Client: An arginine on a helix of my target, shikimate kinase from Bacteroidota, sits against a tyrosine of my 78-residue minibinder.

The target is: MGLTFYIGFMGCGKSTLGRLHAAEQGKRFVDLDAVFLQETGKTPAIYLTHKGEPAFRKEEQKVLHKTVAQWMADGRPAQIIACGGGTPCFFDNLQFMKEHGHVVFIDTPLATILDRLMRQPERWPLAQKQAPQILYKERRKWYEQAHERLVP

The starting binder is: MSLDELLIMLVKAIMSGKAEDMRAALEQMKKELEALGEPTESVDSSIARVDSGSVDERRDAGDPAYDQVSEARFRRAQ

Computed backbone of the complex, before any changes:
Amino acid sequence: MGLTFYIGFMGCGKSTLGRLHAAEQGKRFVDLDAVFLQETGKTPAIYLTHKGEPAFRKEEQKVLHKTVAQWMADGRPAQIIACGGGTPCFFDNLQFMKEHGHVVFIDTPLATILDRLMRQPERWPLAQKQAPQILYKERRKWYEQAHERLVP
Amino acid sequence: MSLDELLIMLVKAIMSGKAEDMRAALEQMKKELEALGEPTESVDSSIARVDSGSVDERRDAGDPAYDQVSEARFRRAQ
């Protein structure tokens, strides 16, 4: 039994690959963004826009902790958690993940990510404030600290 | 077809971006859930979205049909 976290930039395919791998391996799959919506009544994008980033990151950390606490309460089943693109980059969240499970960086090529974001720009509310390439470079330092790198 | 196989089929259909593949996967999921006596509301909603042309098949967003089938899988694997 064990917990695996999928991390990586927005558009890297964490949720799609996580669902595929969980089904193939007989594991549970949890998407933190779905838990966030369930807990707050708002998607991460809407919450960020309405409440601002400091409030959003505090709530995201609470959701992360609650999801792991629920996993423990459920008997620690084999489970993959897909995290938001910024989740490992704030507070001690990455260390928290590493303490509770195996962290996998989904290392999709940036060109592929940018193509995906161009097709669905509404999925990236921060892209209107900062170029995705710049944010990716800043965040890659966090993703590279994962236990494992997976190139799709 | 097992619930695991249906989940894989749906994810691969989403990755393909073909509405026909999505519809086929969702119809099989509906049939299997009905045979098991499980609710089908999320699968029905997903079928309606595919039929209306509002589904982006290459989207990384979750699909409620996956969650409904996955939940049934866990309850029955006890």

Consultant: That is target Arg19, meeting binder Tyr66. The binder presents its first and fourth helices to the site. Every structure and binding effect here is computed, not measured.

Client: What happens to binding if we mutate the binder with I8V and D63E?

Consultant: It is predicted to improve, making this mutant the running best. Residue 63, on the fourth helix, goes from grazing target Arg19 to forming a salt bridge. On the first helix, the smaller Val8 releases target Leu20, which binder Lys12 and Met15 now touch. Either mutation could be responsible.

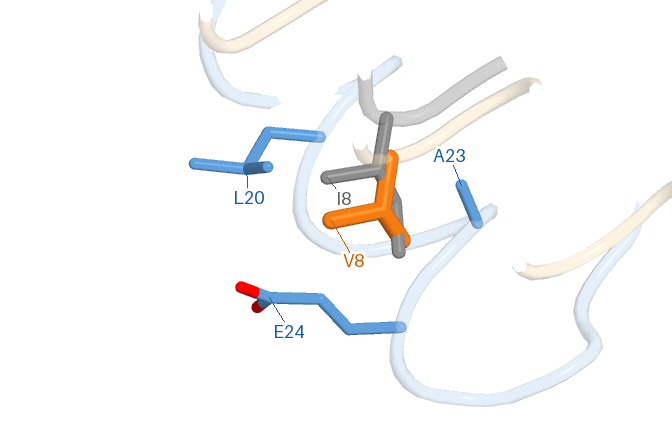
I8V beside target Leu20, Ala23 and Glu24, with the old side chain gray, the new one orange and target residues blue. The close-ups each come from a single predicted structure, whose polar contacts are dashed; the text goes by what most predictions agree on, which may be fewer bonds.

Client: Any binding benefit from D60P with R73S?

Consultant: None; they are a severe predicted liability, with no reliable binding pose. Asp60 had bonded to target Gln120 and Arg123, and Arg73 to the backbone of target Lys27. Losing those side chains may matter, as may putting proline into a helix.

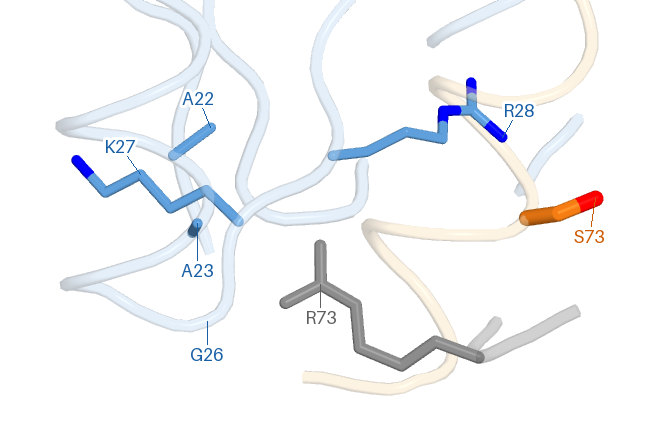
R73S, overlaid on the earlier pose, near target Ala23, Lys27 and Arg28.

Client: Assess whether F74A damages binding.

Consultant: It does; predicted binding suffers. Phe74 rests against target Arg28, whereas alanine keeps no steady contact, probably because it is too short.

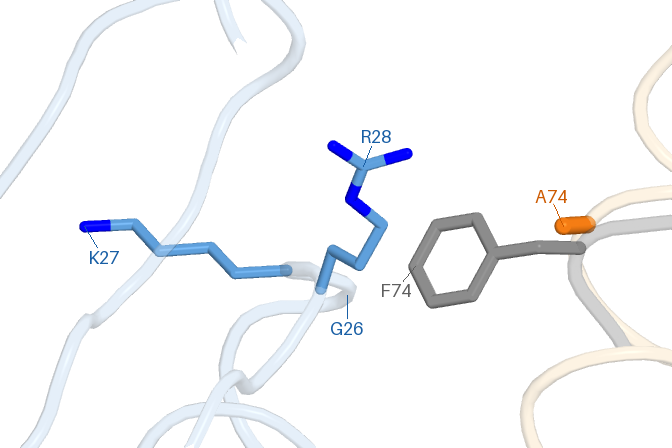
F74A beside target Gly26, Lys27 and Arg28.

Client: Would V11F be considered affinity-maturing?

Consultant: No, it sharply erodes predicted affinity. Val11 nestles against target Arg19 and Leu20, and the mutant finds no convincing placement. The ring is probably too bulky.

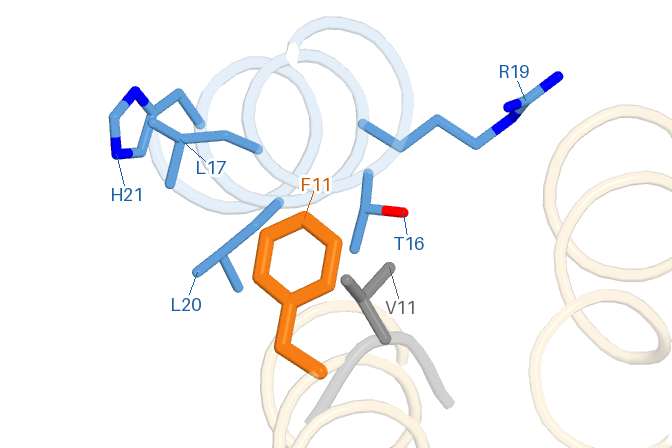
V11F, overlaid on the earlier pose, near target Thr16, Arg19 and Leu20.

Client: What happens if we go with P64A?

Consultant: Predicted binding improves, and this becomes the running best. Neither residue holds a target contact, and contacts elsewhere are both gained and lost, so they offer no clear explanation. Alanine may simply suit the fourth helix better.

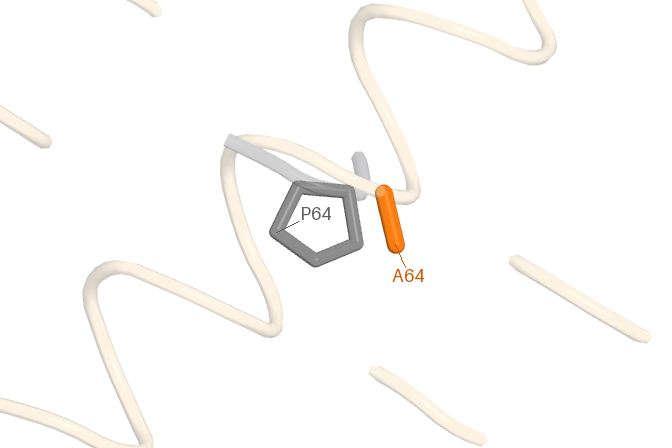
P64A, with no target residue close enough to draw.

Client: Any benefit from D4Q with E63D?

Consultant: No benefit and no harm is predicted, so neither is kept. Gln4 hydrogen-bonds to the backbone of target Ala23, which Asp4 only brushed. Either acid at 63 pairs with target Arg19, suggesting that charge matters more than length.

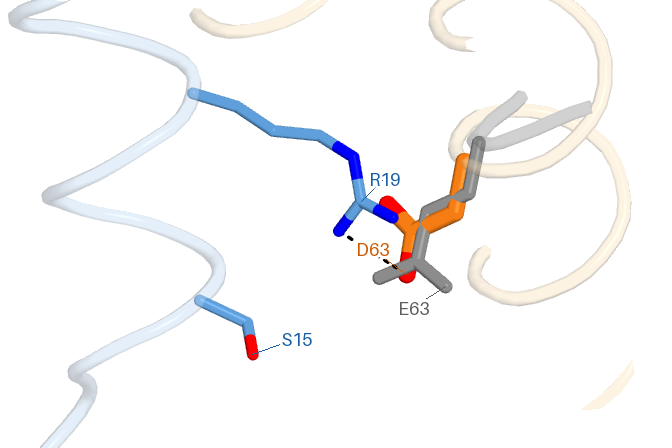
E63D beside target Ser15 and Arg19.

Client: Assess whether V11I with F74K damages binding.

Consultant: It does, badly, in the prediction, and no dependable pose emerges. Isoleucine may crowd the spot Val11 occupies against target Arg19 and Leu20. Lysine puts a positive charge where Phe74 touched target Arg28 and Pro77, inviting repulsion.

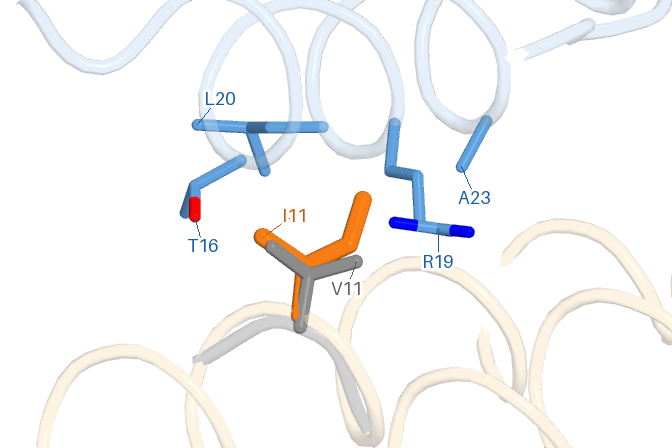
V11I, overlaid on the earlier pose, near target Thr16, Arg19, Leu20 and Ala23.

Client: Would D4Q, S16E, D56N and E63D together mature affinity?

Consultant: Yes, predicted affinity rises, and all four enter the running best. Asp56 bonded to target Gln120 but sat near the like-charged Glu122; neutral Asn56 hydrogen-bonds to that glutamate instead. Gln4 bonds to the target backbone at Ala23 and Glu24, Asp63 keeps its salt bridge, and binder Glu16 has no steady partner. Since D4Q with E63D is neutral, relief of repulsion at 56 is plausible, though not isolated.

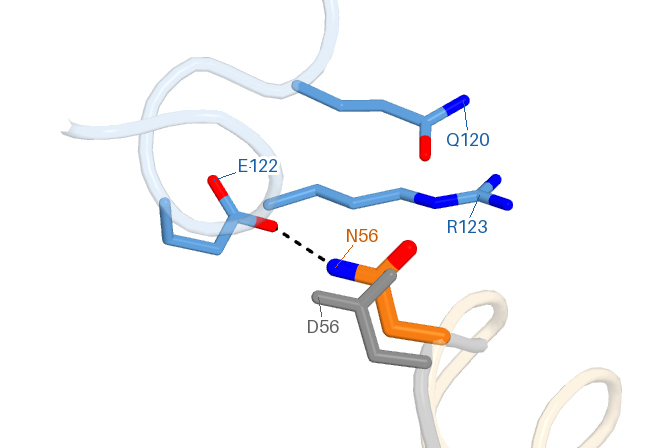
D56N beside target Gln120, Glu122 and Arg123.

Client: What happens to binding with D63W?

Consultant: It is predicted to get much weaker. Tryptophan lies against target Thr16 and Arg19, but the salt bridge disappears, as do hydrogen bonds from binder Asn56 and Arg59. Packing apparently cannot replace the charge.

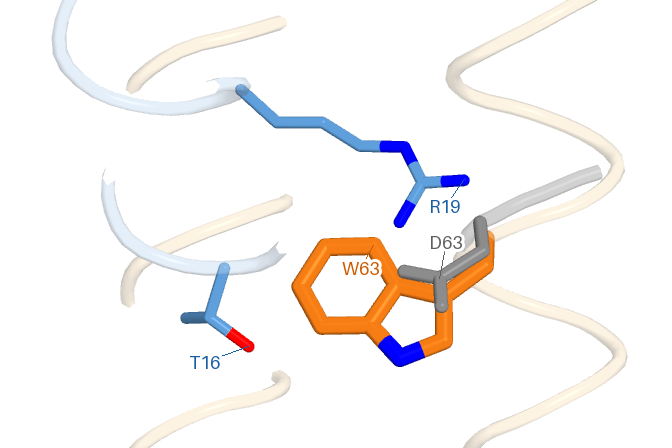
D63W beside target Thr16 and Arg19.

Client: Any benefit from Y66H with D67E?

Consultant: None; the computed loss is large. His66 keeps tyrosine's contacts with target Arg19 and Phe29 but loses Ala23. Glu67 loses the salt bridge Asp67 made to target Arg19, so keeping a charge does not guarantee keeping its partner.

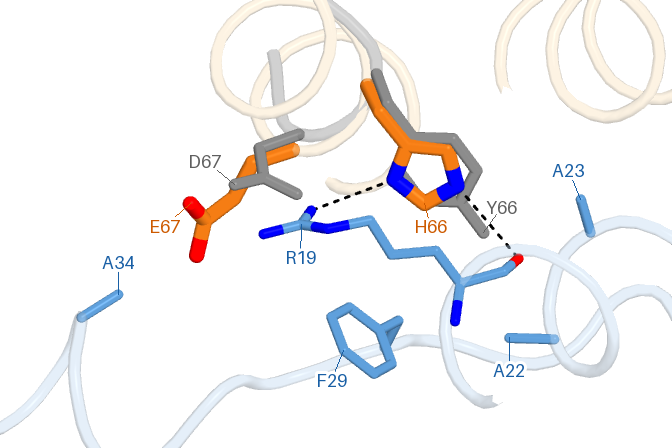
Y66H and D67E near target Arg19, Ala23, Phe29 and Ala34.

Client: Assess whether D67N with E71W damages binding.

Consultant: It does; modelled binding suffers greatly. Two salt bridges go: Asn67 only hydrogen-bonds to target Arg19, and Trp71 abandons target Arg28. Removing two acids probably weakens attraction to these arginines.

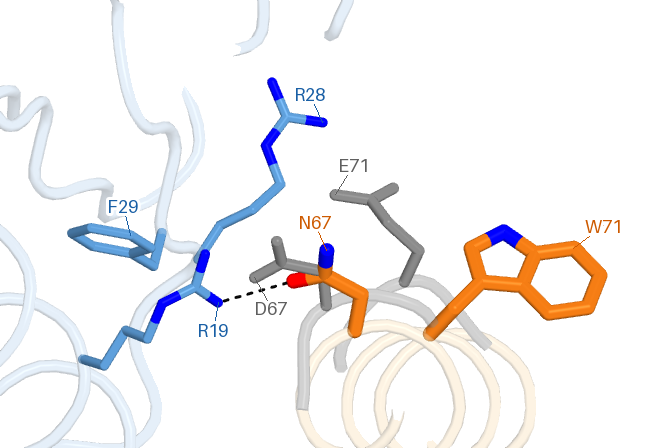
D67N and E71W near target Arg19, Arg28 and Phe29.

Client: Would V8A with Y66H count as affinity-maturing?

Consultant: No, expected affinity falls steeply. Ala8 no longer reaches target Glu24, and His66 loses target Ala23 and both of tyrosine's backbone hydrogen bonds. The smaller side chains may leave the target helix poorly covered.

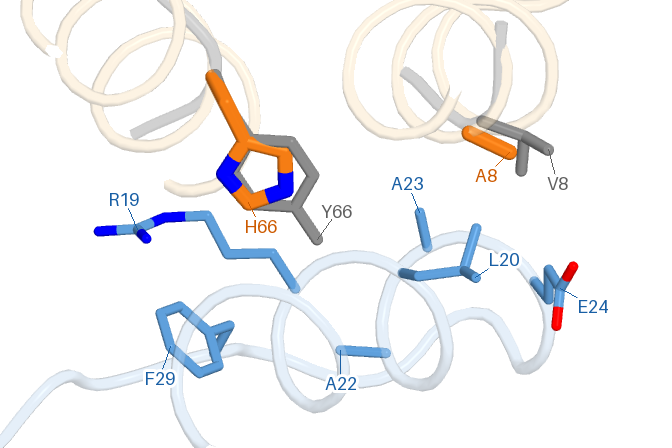
Y66H and V8A near target Arg19, Ala23, Glu24 and Phe29.

Client: What happens with K12I, N56H, R59L and E71R?

Consultant: Predicted binding gets far weaker. Ile12 scarcely reaches target Leu20, residues 56 and 59 lose their hydrogen bonds to target Glu122 and Gln120, and Arg71 forfeits the salt bridge to target Arg28. No single mutation can be blamed.

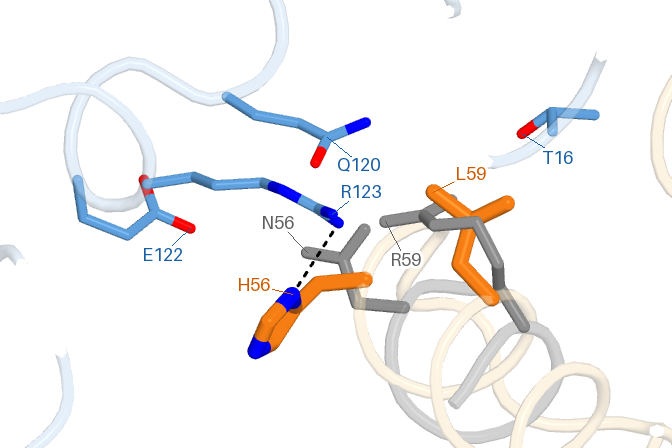
N56H and R59L near target Thr16, Gln120, Glu122 and Arg123.

Client: Any benefit from K12P with D63S?

Consultant: None; they are a major predicted liability. Serine cannot keep the salt bridge to target Arg19. Pro12 gives up target Leu20 and may distort the binder's first helix.

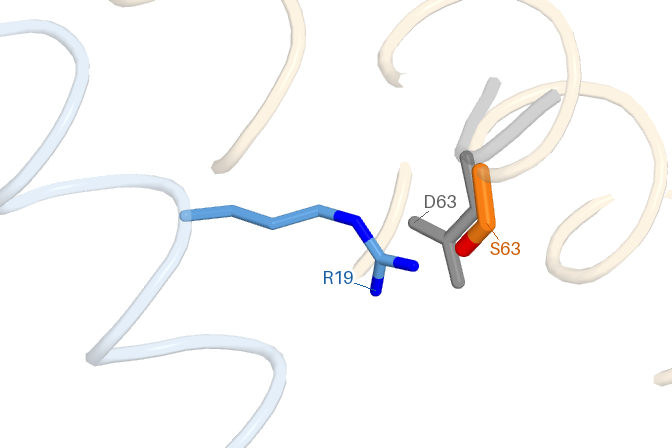
D63S beside target Arg19.

Client: Assess whether K12Y with D63R damages binding.

Consultant: It does, heavily, by prediction. Tyr12 still touches target Leu20, but Arg63 sets a positive charge beside target Arg19. Turning attraction into repulsion is the likelier cause.

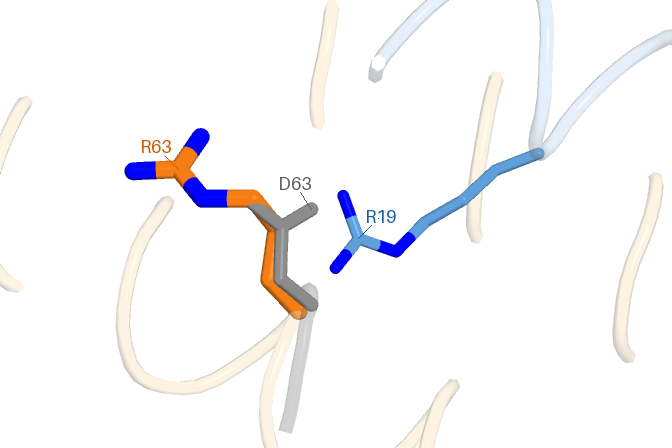
D63R beside target Arg19.

Client: Would V8A, S46A, R59Y and D63W mature affinity?

Consultant: No, they greatly erode modelled affinity. Trp63 again lacks the salt bridge, and that mutation alone is very costly. Ala8 loosens against the target helix, Tyr59 drops the bond to target Gln120, and binder position 46 has no steady contact either way.

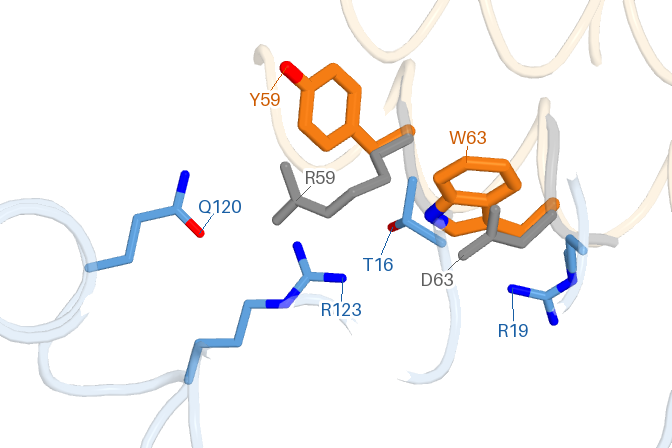
D63W and R59Y near target Thr16, Arg19, Gln120 and Arg123.

Client: What happens if we go with L7T and E71D?

Consultant: Computed binding weakens drastically, and the binder shifts. Leu7 skimmed target Ala23, whereas Thr7 settles on target Arg19 and Leu20, and binder Val8 and Val11 lose contacts. The shorter Asp71 misses target Arg28. Either mutation might drive the shift.

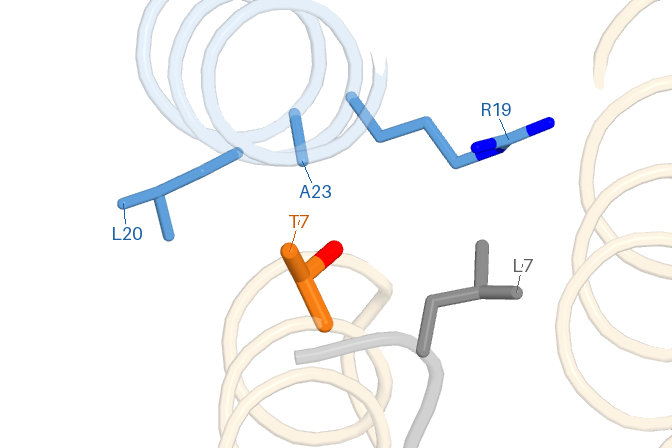
L7T, with the old binder overlaid on the new pose, near target Arg19, Leu20 and Ala23.

Client: Any benefit from R59K with E71A?

Consultant: No predicted benefit, no harm, and the running best stands. Lys59 bonds to target Thr16 instead of Gln120, and binder Asp60 pairs with target Arg123. The links from Glu71 to target Arg28 and from Asn56 to target Glu122 vanish, so they are either dispensable or compensated here.

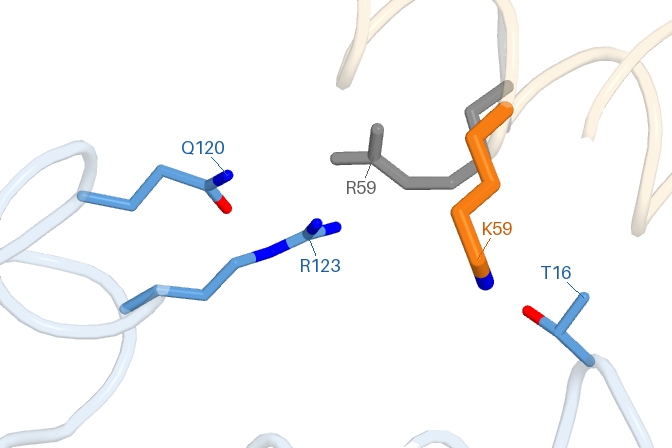
R59K near target Thr16, Gln120 and Arg123.

Client: Assess whether V8N with Q78K damages binding.

Consultant: It does; predicted binding suffers severely. Polar Asn8 only grazes target Ala23 and Glu24, where valine packed. The binder's terminal residue 78 holds no contact before or after, making position 8 the stronger suspect.

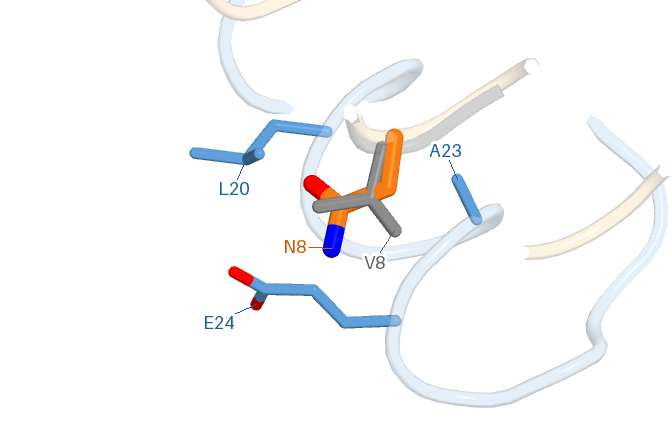
V8N beside target Leu20, Ala23 and Glu24.

Client: Which design comes out best overall?

Consultant: The one carrying D4Q, I8V, S16E, D56N and P64A, with position 63 back at aspartate. It is predicted to bind far better than the start, through a confidently modelled interface.

Its sequence is: MSLQELLVMLVKAIMEGKAEDMRAALEQMKKELEALGEPTESVDSSIARVDSGSVNERRDAGDAAYDQVSEARFRRAQ

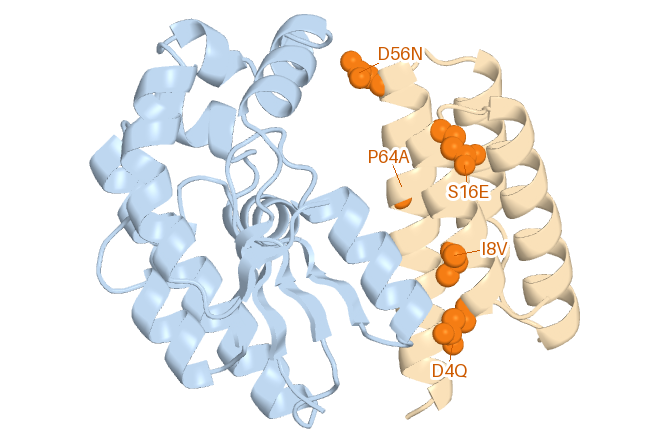
The final complex, with the target pale blue, the binder pale orange and side chains that differ from the start as orange spheres.

Client: So what does this target want from a binder?

Consultant: The predictions favor surrounding target Arg19 with an acid at binder position 63, aspartate at 67, and tyrosine at 66, which also reaches target Ala23 and Phe29. The evidence is firmest for 63, since 66 and 67 change only in combinations. On the first helix, they favor compact valines at 8 and 11, with Lys12 and Met15 covering target Leu20. On the fourth, they favor phenylalanine at 74 against target Arg28, alanine over proline at 64, and perhaps a neutral polar residue at 56. Positions 59 and 71 allow some latitude.

They argue against bulk at 11, shrinking 74 and losing the negative charge at 63. Less certainly, they also disfavor tiny or polar residues at 8, histidine at 66, and new prolines in the contacting helices.